Mutating a nanobody against a mobilization protein

A phenylalanine on a helix of the target, a mobilization protein, lies amid the site this nanobody covers. Around it are a tryptophan, several aliphatic side chains and a polar stretch carrying both charges.

Target sequence: MSQSRHPDARIEELTAKKAQLDAQIAALDARRRLAQKKDEDRLKWLLGTLVFDRLSAEPALQSIVRRDLPDRLTQRDRDRGLWQILFPDTQEDRS

Starting nanobody: DVQLVESGGGLVQPGGSLRLSCAASESISSILSMAWYRQGPGEQRELVAVIVREVLGMYADSVKGRFTISRDNAKNMVYLLMSNLRPEDTAVYYCNRASRGPWGQGTQVTVSS

Folding the sequences together gives this model.
């Protein structure tokens, strides 16, 4: 290998190393985002199934959901009947 | 107490299908959600699928796209349709009312070539 410290050759070498490192960072970031999404989806599954398990038997939980869920629903959610899945034959409490 | 009796298990080749049934001793129409669990050899029982009312099925990631839960409140039945079965699906399968009540004997599913 040449031991020349010619500026053009050194710049080209460093540019290639930077490109390699940028690619490695991008790959790691993609893996991190995928892992984060898996954790989010797992928590939604766990918490959602827990709520469905307890909702019909826990008056305190029913009260919280009936009070707070309407603020989270869009009109599309209402049109799909999501409220009625949880609380058949009832209406939302209005704020 | 509601008694739940699982059936429909068996030995099947990889890629095969089975339909599990769960018969309830009393009306289940007032129970918001029903579930299937499974327990493999030396493993903890794990939640596989949940059905809310007769409408919304939800699934563990390991079975999404392959399993379908349903229930028929008029017949007091819960079902699990399993497709494209894999060796790792080998387990005793249990029906339950979402972690409530006693567990039945379950039904064995064995996926082996």
């Amino acid at each position: 290998m040449s031991q020349s410290r010619h500026p053009d050759a050194r710049i080209e070498e460093l540019t290639a190393k930077k490109a390699q490192l940028d690619a490695q960072i991008a790959a790691l970031d993609a893996r991190r985002r995928l892992a984060q999404k898996k954790d989010e989806d797992r928590l939604k599954w766990l918490l959602g199934t827990l709520v469905f398990d307890r909702l019909s038997a826990e008056p305190a939980l029913q009260s919280i959901v009936r009070r707070d869920l309407p603020d989270r629903l869009t009109q599309r959610d209402r049109d799909r009947g999501l409220w009625q899945i949880l609380f058949p034959d009832t209406q939302e409490d209005r704020s | 107490d509601v008694q739940l009796v699982e059936s429909g298990g068996g030995l099947v080749q990889p890629g095969g299908s089975l339909r599990l049934s769960c018969a309830a001793s009393e009306s289940i129409s007032s129970i918001l959600s029903m579930a299937w669990y499974r327990q493999g050899p030396g493993e903890q029982r794990e939640l596989v699928a949940v059905i809310v009312r007769e409408v919304l099925g939800m699934y563990a990631d390991s079975v999404k796209g392959r399993f379908t839960i349903s229930r028929d409140n008029a017949k007091n039945m819960v079902y699990l349709l399993m497709s494209n079965l894999r060796p790792e699906d080998t387990a005793v399968y249990y029906c339950n009312r979402a972690s409530r009540g006693p567990w039945g004997q379950g039904t064995q599913v064995t996926v082996s070539s």

Every structure and every change in binding described here comes from a computer's assessment of modelled interfaces, and none is measured. Residues are numbered sequentially along each chain, without an antibody numbering scheme.

At the start, the nanobody's framework and CDR2 cover target W45, T49, F52 and I85, CDR1 meets F52 and L55, and CDR3 lies by D53 and R54. Each variant is compared with its parent, the best design so far.

R53K, in CDR2, is predicted to bind worse. The parent's arginine hydrogen-bonds to the backbone of target I85 and L86 and packs against I85 and P88, whereas lysine only grazes I85 and P88. Since the charge is unchanged, the loss probably reflects arginine's longer reach and broad, hydrogen-bonding guanidinium group. R53 stays.

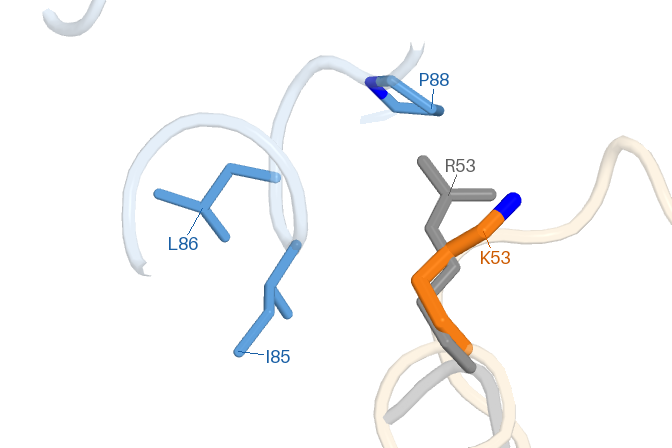
R53K beside target I85, L86 and P88, with the old side chain gray, the new one orange and the target's residues blue. Each close-up shows one of several predicted models, with close polar atoms joined by dashes; only those that persist from model to model count as bonds in the text.

S30Q, in CDR1, comes out level in the prediction. Serine has no lasting contact with the target, and the longer glutamine merely brushes target S56, apparently too little to matter. The parent is kept.

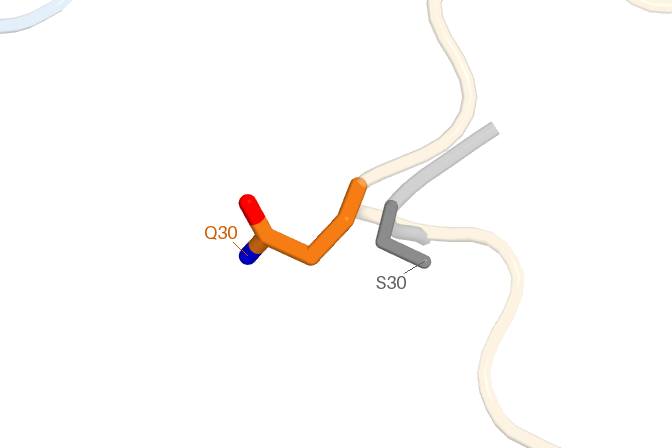
S30Q, with no target residue near enough to be drawn.

V52L, in CDR2, outperforms the parent in silico. Valine rests on target F52 alone, while leucine, one carbon larger, reaches both F52 and I85. The nanobody's L32 also picks up target L86. Leucine seems to fill this hydrophobic patch more completely, and the variant becomes the parent.

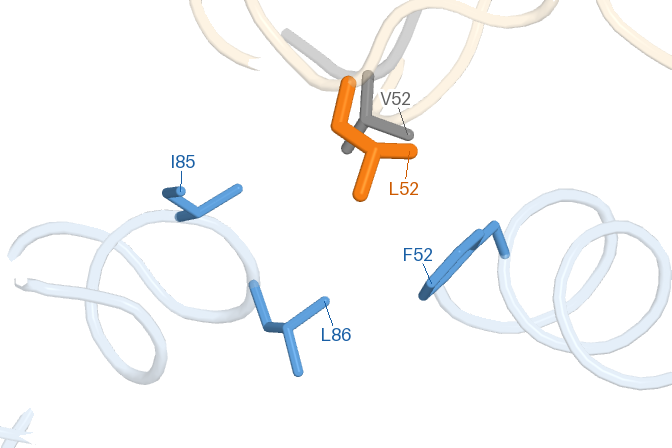
V52L with target F52, I85 and L86.

With S99T, in CDR3, predicted binding is about the same. Threonine keeps serine's backbone hydrogen bond to target D53 and adds further hydrogen bonding and packing there, while the nanobody's R100 is no longer close to the like-charged target R54. These changes look favorable but bring no clear gain, so serine remains.

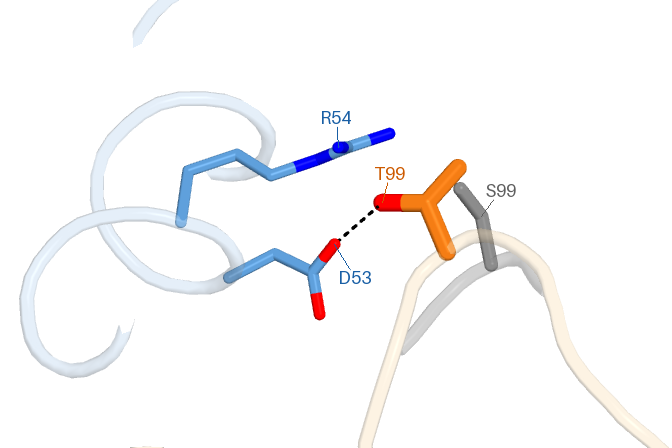
S99T with target D53 and R54.

R100L, also in CDR3, makes no appreciable difference in silico. It replaces a positive charge near target R54 with a leucine that hardly reaches that residue. Any repulsion may be mild, or offset by something arginine contributes. The mutation is not kept.

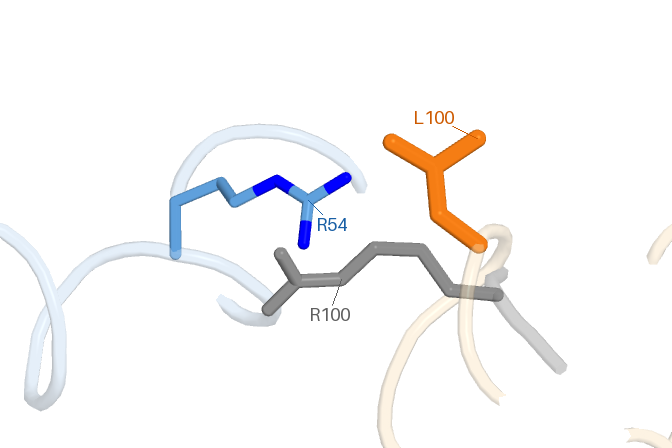
R100L with target R54.

L32Y in CDR1 together with Y59K in CDR2 is predicted to bind far more weakly. L32 lies against target F52, L55 and L86. Tyrosine keeps L55 but trades the others for S56, Q62 and F87, with a backbone hydrogen bond to S56 and a hydrogen bond to Q62. At nanobody position 59, both old and new side chains only skim target W45. The new contacts do not secure a gain, and this pair cannot show which mutation is costly. Both are dropped.

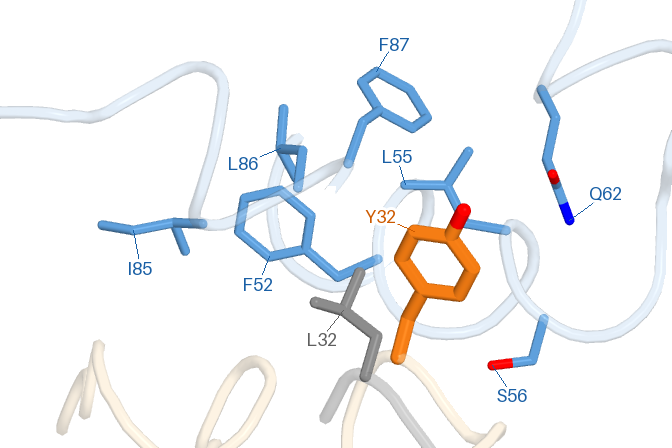
L32Y with target F52, L55, S56, Q62, I85, L86 and F87.

L52F comes out behind in the prediction. The CDR2 ring keeps leucine's contacts with target F52 and I85 and adds L86, and the nanobody's L56 gains target F52. However, the nanobody's L32 loses target F52, L55 and L86 and settles against S56. The larger side chain appears to gain its contacts by displacing CDR1, so leucine stays.

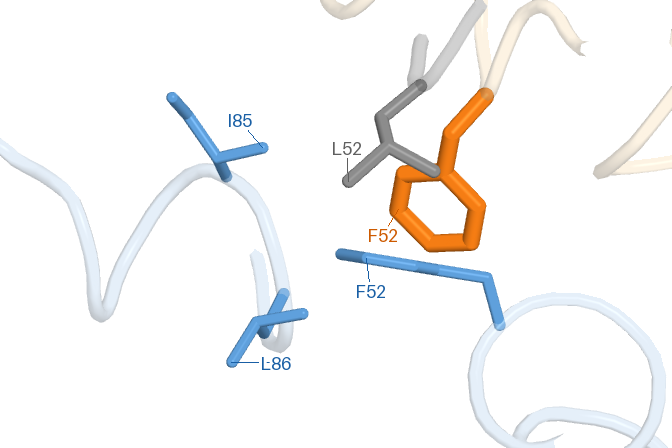
L52F with target F52, I85 and L86.

Y59W leaves predicted binding essentially unchanged. Like tyrosine, tryptophan at this CDR2 position makes only glancing contact with target W45, so the larger ring finds nothing more to cover. Tyrosine is retained.

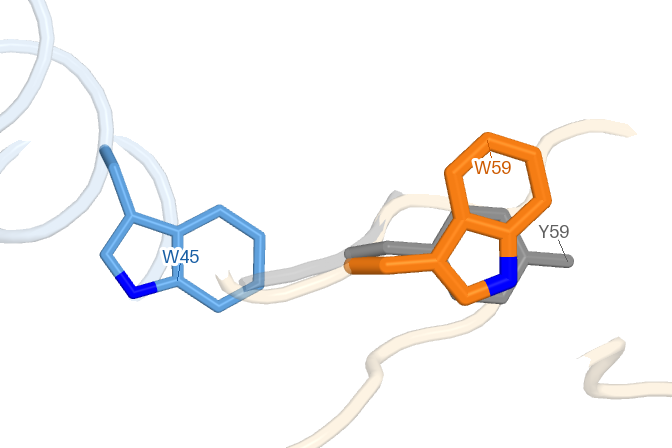
Y59W with target W45.

L32I in CDR1 combined with A98Y in CDR3 is predicted to bind better. Isoleucine keeps target L55, gives up F52 and L86, and makes a backbone hydrogen bond to S56. Alanine's backbone hydrogen bond to target D53 gives way to a tyrosine that packs on R54 and A57 and hydrogen-bonds to E58. The nanobody's R53 stops packing on target I85. A ring with a polar tip plausibly suits the mixed surface near E58, but the credit cannot be divided between the mutations. Both enter the parent.

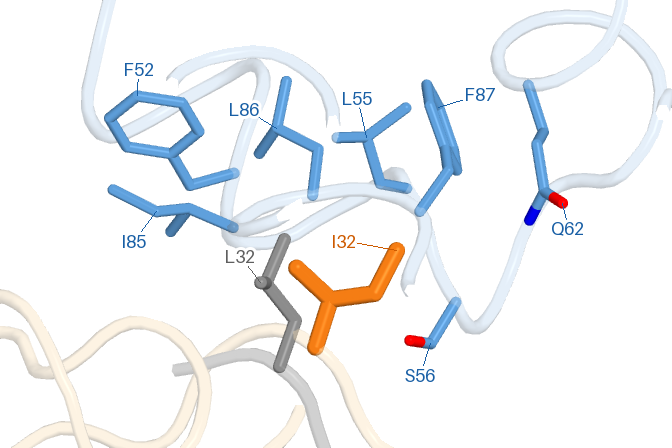
L32I with target F52, L55, S56, Q62, I85, L86 and F87.

L52K in CDR2 with Y98F in CDR3 underperforms badly in silico. The model cannot place this variant reliably, so its contacts are unknown. One mutation puts a charge where leucine meets target F52 and I85, and the other removes the hydroxyl from the tyrosine that bonds to target E58. Either could be harmful, and neither is kept.

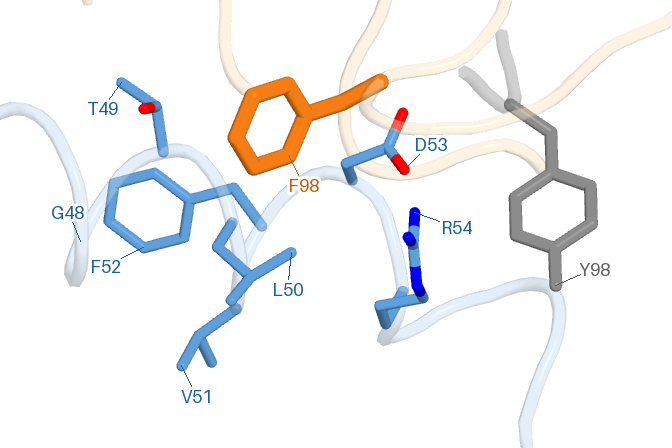
Y98F, laid onto the earlier design's pose, with target residues G48 through R54.

L52M on its own is predicted to bind much worse. Methionine holds target F52 but loses I85. Elsewhere, the nanobody's I32 gains packing on target S56, and its Y98 loses the hydrogen bond to target E58. Hydrophobicity alone seems insufficient here, and the flexible, unbranched chain may seat CDR2 less well than leucine does. The parent stands.

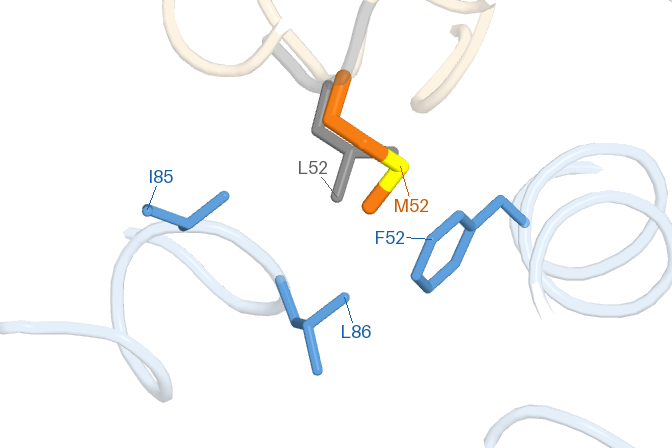
L52M with target F52, I85 and L86.

R97W, in CDR3, comes out ahead in the prediction. Arginine only brushes target D53, S56 and A57, whereas tryptophan packs against S56 and A57, and the neighboring Y98 gains packing on target E58. Small side chains leave a helix surface accessible, which probably lets the broad indole lie against it. This variant is the new parent.

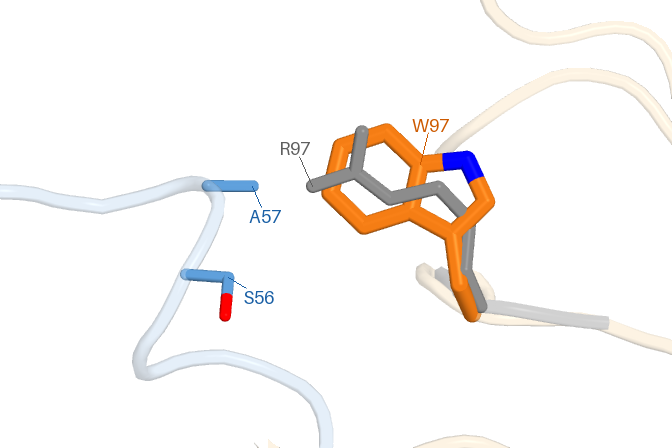
R97W with target S56 and A57.

W97F is predicted to bind more weakly. The smaller ring loses target S56 and A57 and scarcely meets D53. The nanobody's Y98 gains a backbone hydrogen bond to target D53 but stops packing on E58, and its R100 stops packing on target R54. The position seems to need tryptophan's size as well as an aromatic face, so W97 stays.

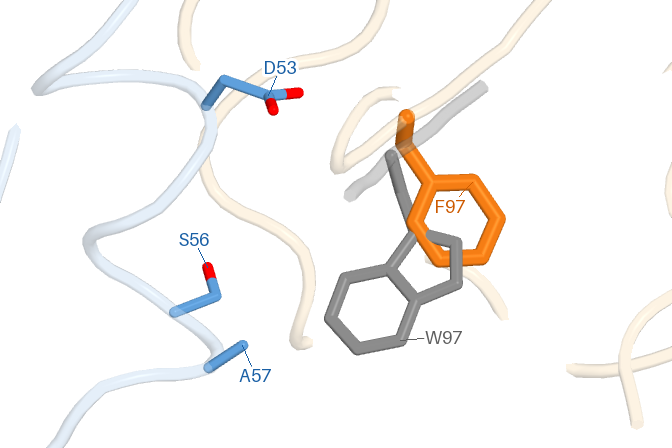
W97F with target D53, S56 and A57.

L52F in CDR2 paired with N96Y in CDR3 falls far behind in the prediction. The new phenylalanine adds target L55 and L86 to leucine's contacts, and the nanobody's L56 and A60 gain target F52 and W45, respectively. In CDR1, however, I32 loses target L55 and its backbone hydrogen bond to S56, packing on S56 instead, and S33 loses target F52. At position 96, a faint contact with target D53 gives way to no stable one. The CDR1 disturbance recalls L52F alone, though N96Y may add to the cost. Neither is carried forward.

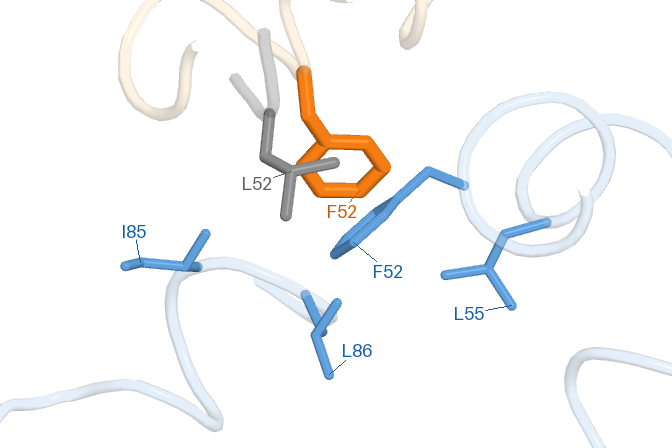
L52F with target F52, L55, I85 and L86.

Y98M, in CDR3, underperforms in silico. Methionine keeps target A57 and makes a backbone hydrogen bond to R54, which the nanobody's S99 now bonds to as well. Lost are tyrosine's packing on R54 and E58, its hydrogen bond to E58, and the packing of the nanobody's W97 on target S56 and A57. Tyrosine appears both to bind and to support its neighbor, and it is retained.

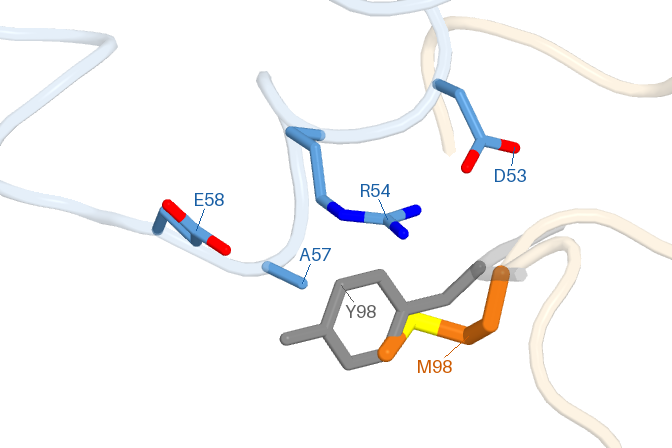
Y98M with target D53, R54, A57 and E58.

L52W is predicted to bind far worse. The indole spans target F52, L55, I85 and L86, and the nanobody's L56 and A60 again gain target F52 and W45. Yet in CDR1, I32 loses target L55 and its bond to S56, and S33 loses target F52. The nanobody's D61 also approaches the like-charged target D41. Bulk here again seems to pry CDR1 away, so leucine remains.

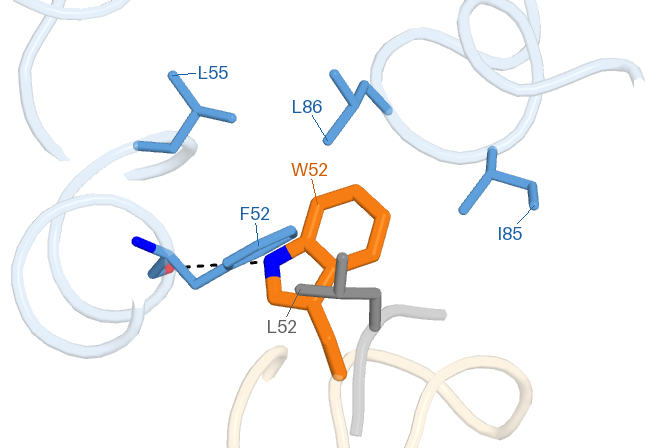
L52W with target F52, L55, I85 and L86.

Y59K by itself comes out well behind in the prediction. Both side chains barely meet target W45, so the direct contacts do not explain the large drop. Elsewhere, the nanobody's L56 loses target I85, and its Y98 loses both packing and hydrogen bonding with target E58. An aromatic residue may help hold CDR2 in shape, which would fit the tolerance of tryptophan. Y59K may therefore have hurt the earlier pairing with L32Y too. It is discarded.

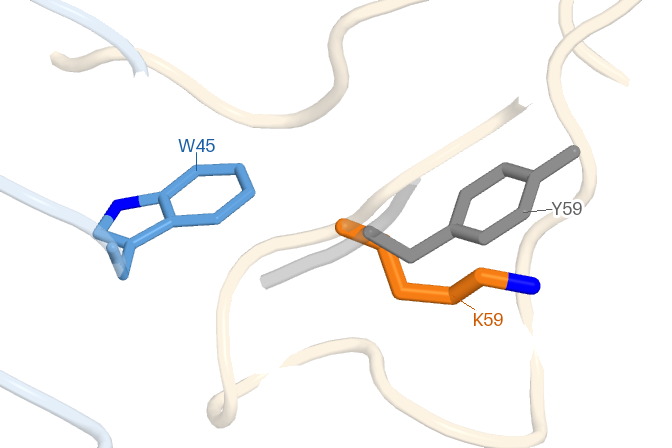
Y59K with target W45.

M58F in CDR2 with S99H in CDR3 is predicted to bind worse. Phenylalanine covers target W45 and F52, as methionine does, and histidine keeps serine's hydrogen bonds to target D53 while adding packing. The nanobody's Y98 shifts its packing from target E58 to D53, and its R100 no longer packs on target R54. That rearrangement may be the cost, but it cannot be assigned to either mutation. The parent is kept.

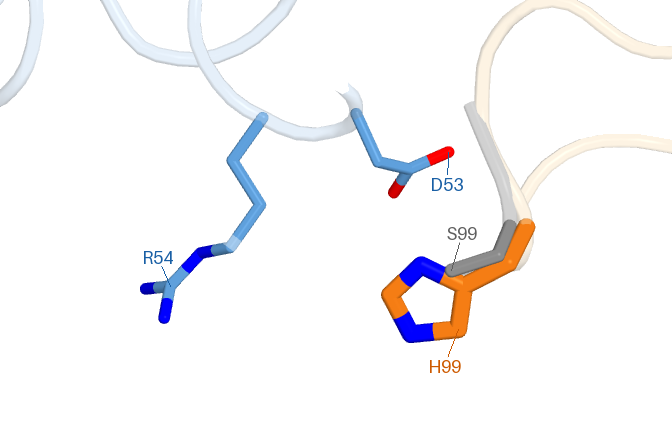
S99H with target D53 and R54.

The best design overall carries L32I, V52L, R97W and A98Y. It is predicted to bind far better than the starting nanobody, and its interface is modelled with confidence.

Final nanobody: DVQLVESGGGLVQPGGSLRLSCAASESISSIISMAWYRQGPGEQRELVAVILREVLGMYADSVKGRFTISRDNAKNMVYLLMSNLRPEDTAVYYCNWYSRGPWGQGTQVTVSS

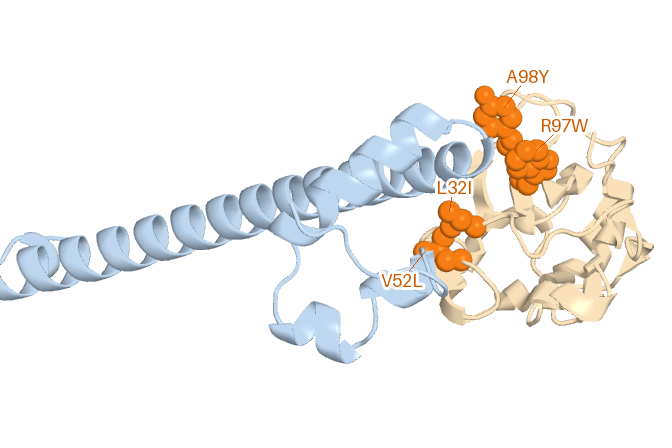
The whole final complex, with the target pale blue, the nanobody pale orange and the side chains that differ from the start as orange spheres.

The predictions favor a binder that covers the target's hydrophobic patch with well-fitted aliphatic side chains. Nanobody position 52 does best with leucine, bridging target F52 and I85, while I32 and S33 meet target L55 and F52. The nanobody's L47, V50 and M58 cover target W45, T49 and F52, and its V55 and L56 rest on target I85, though none of these is tested alone. Arginine is preferred at nanobody position 53, where it bonds to the backbone of target I85 and L86.

Along the polar stretch, the predictions favor large CDR3 aromatics: tryptophan at 97 over target S56 and A57, and tyrosine at 98 against R54 and A57, bonding to E58. Serine or threonine at nanobody position 99 serves target D53, position 59 accepts tyrosine or tryptophan, and the changes tried at 30 and 100 matter little. The modelled results argue against methionine or an aromatic ring at nanobody position 52, lysine at 53 or 59, phenylalanine at 97 and methionine at 98. More broadly, they disfavor side chains that win contacts of their own by pushing neighboring residues off the target.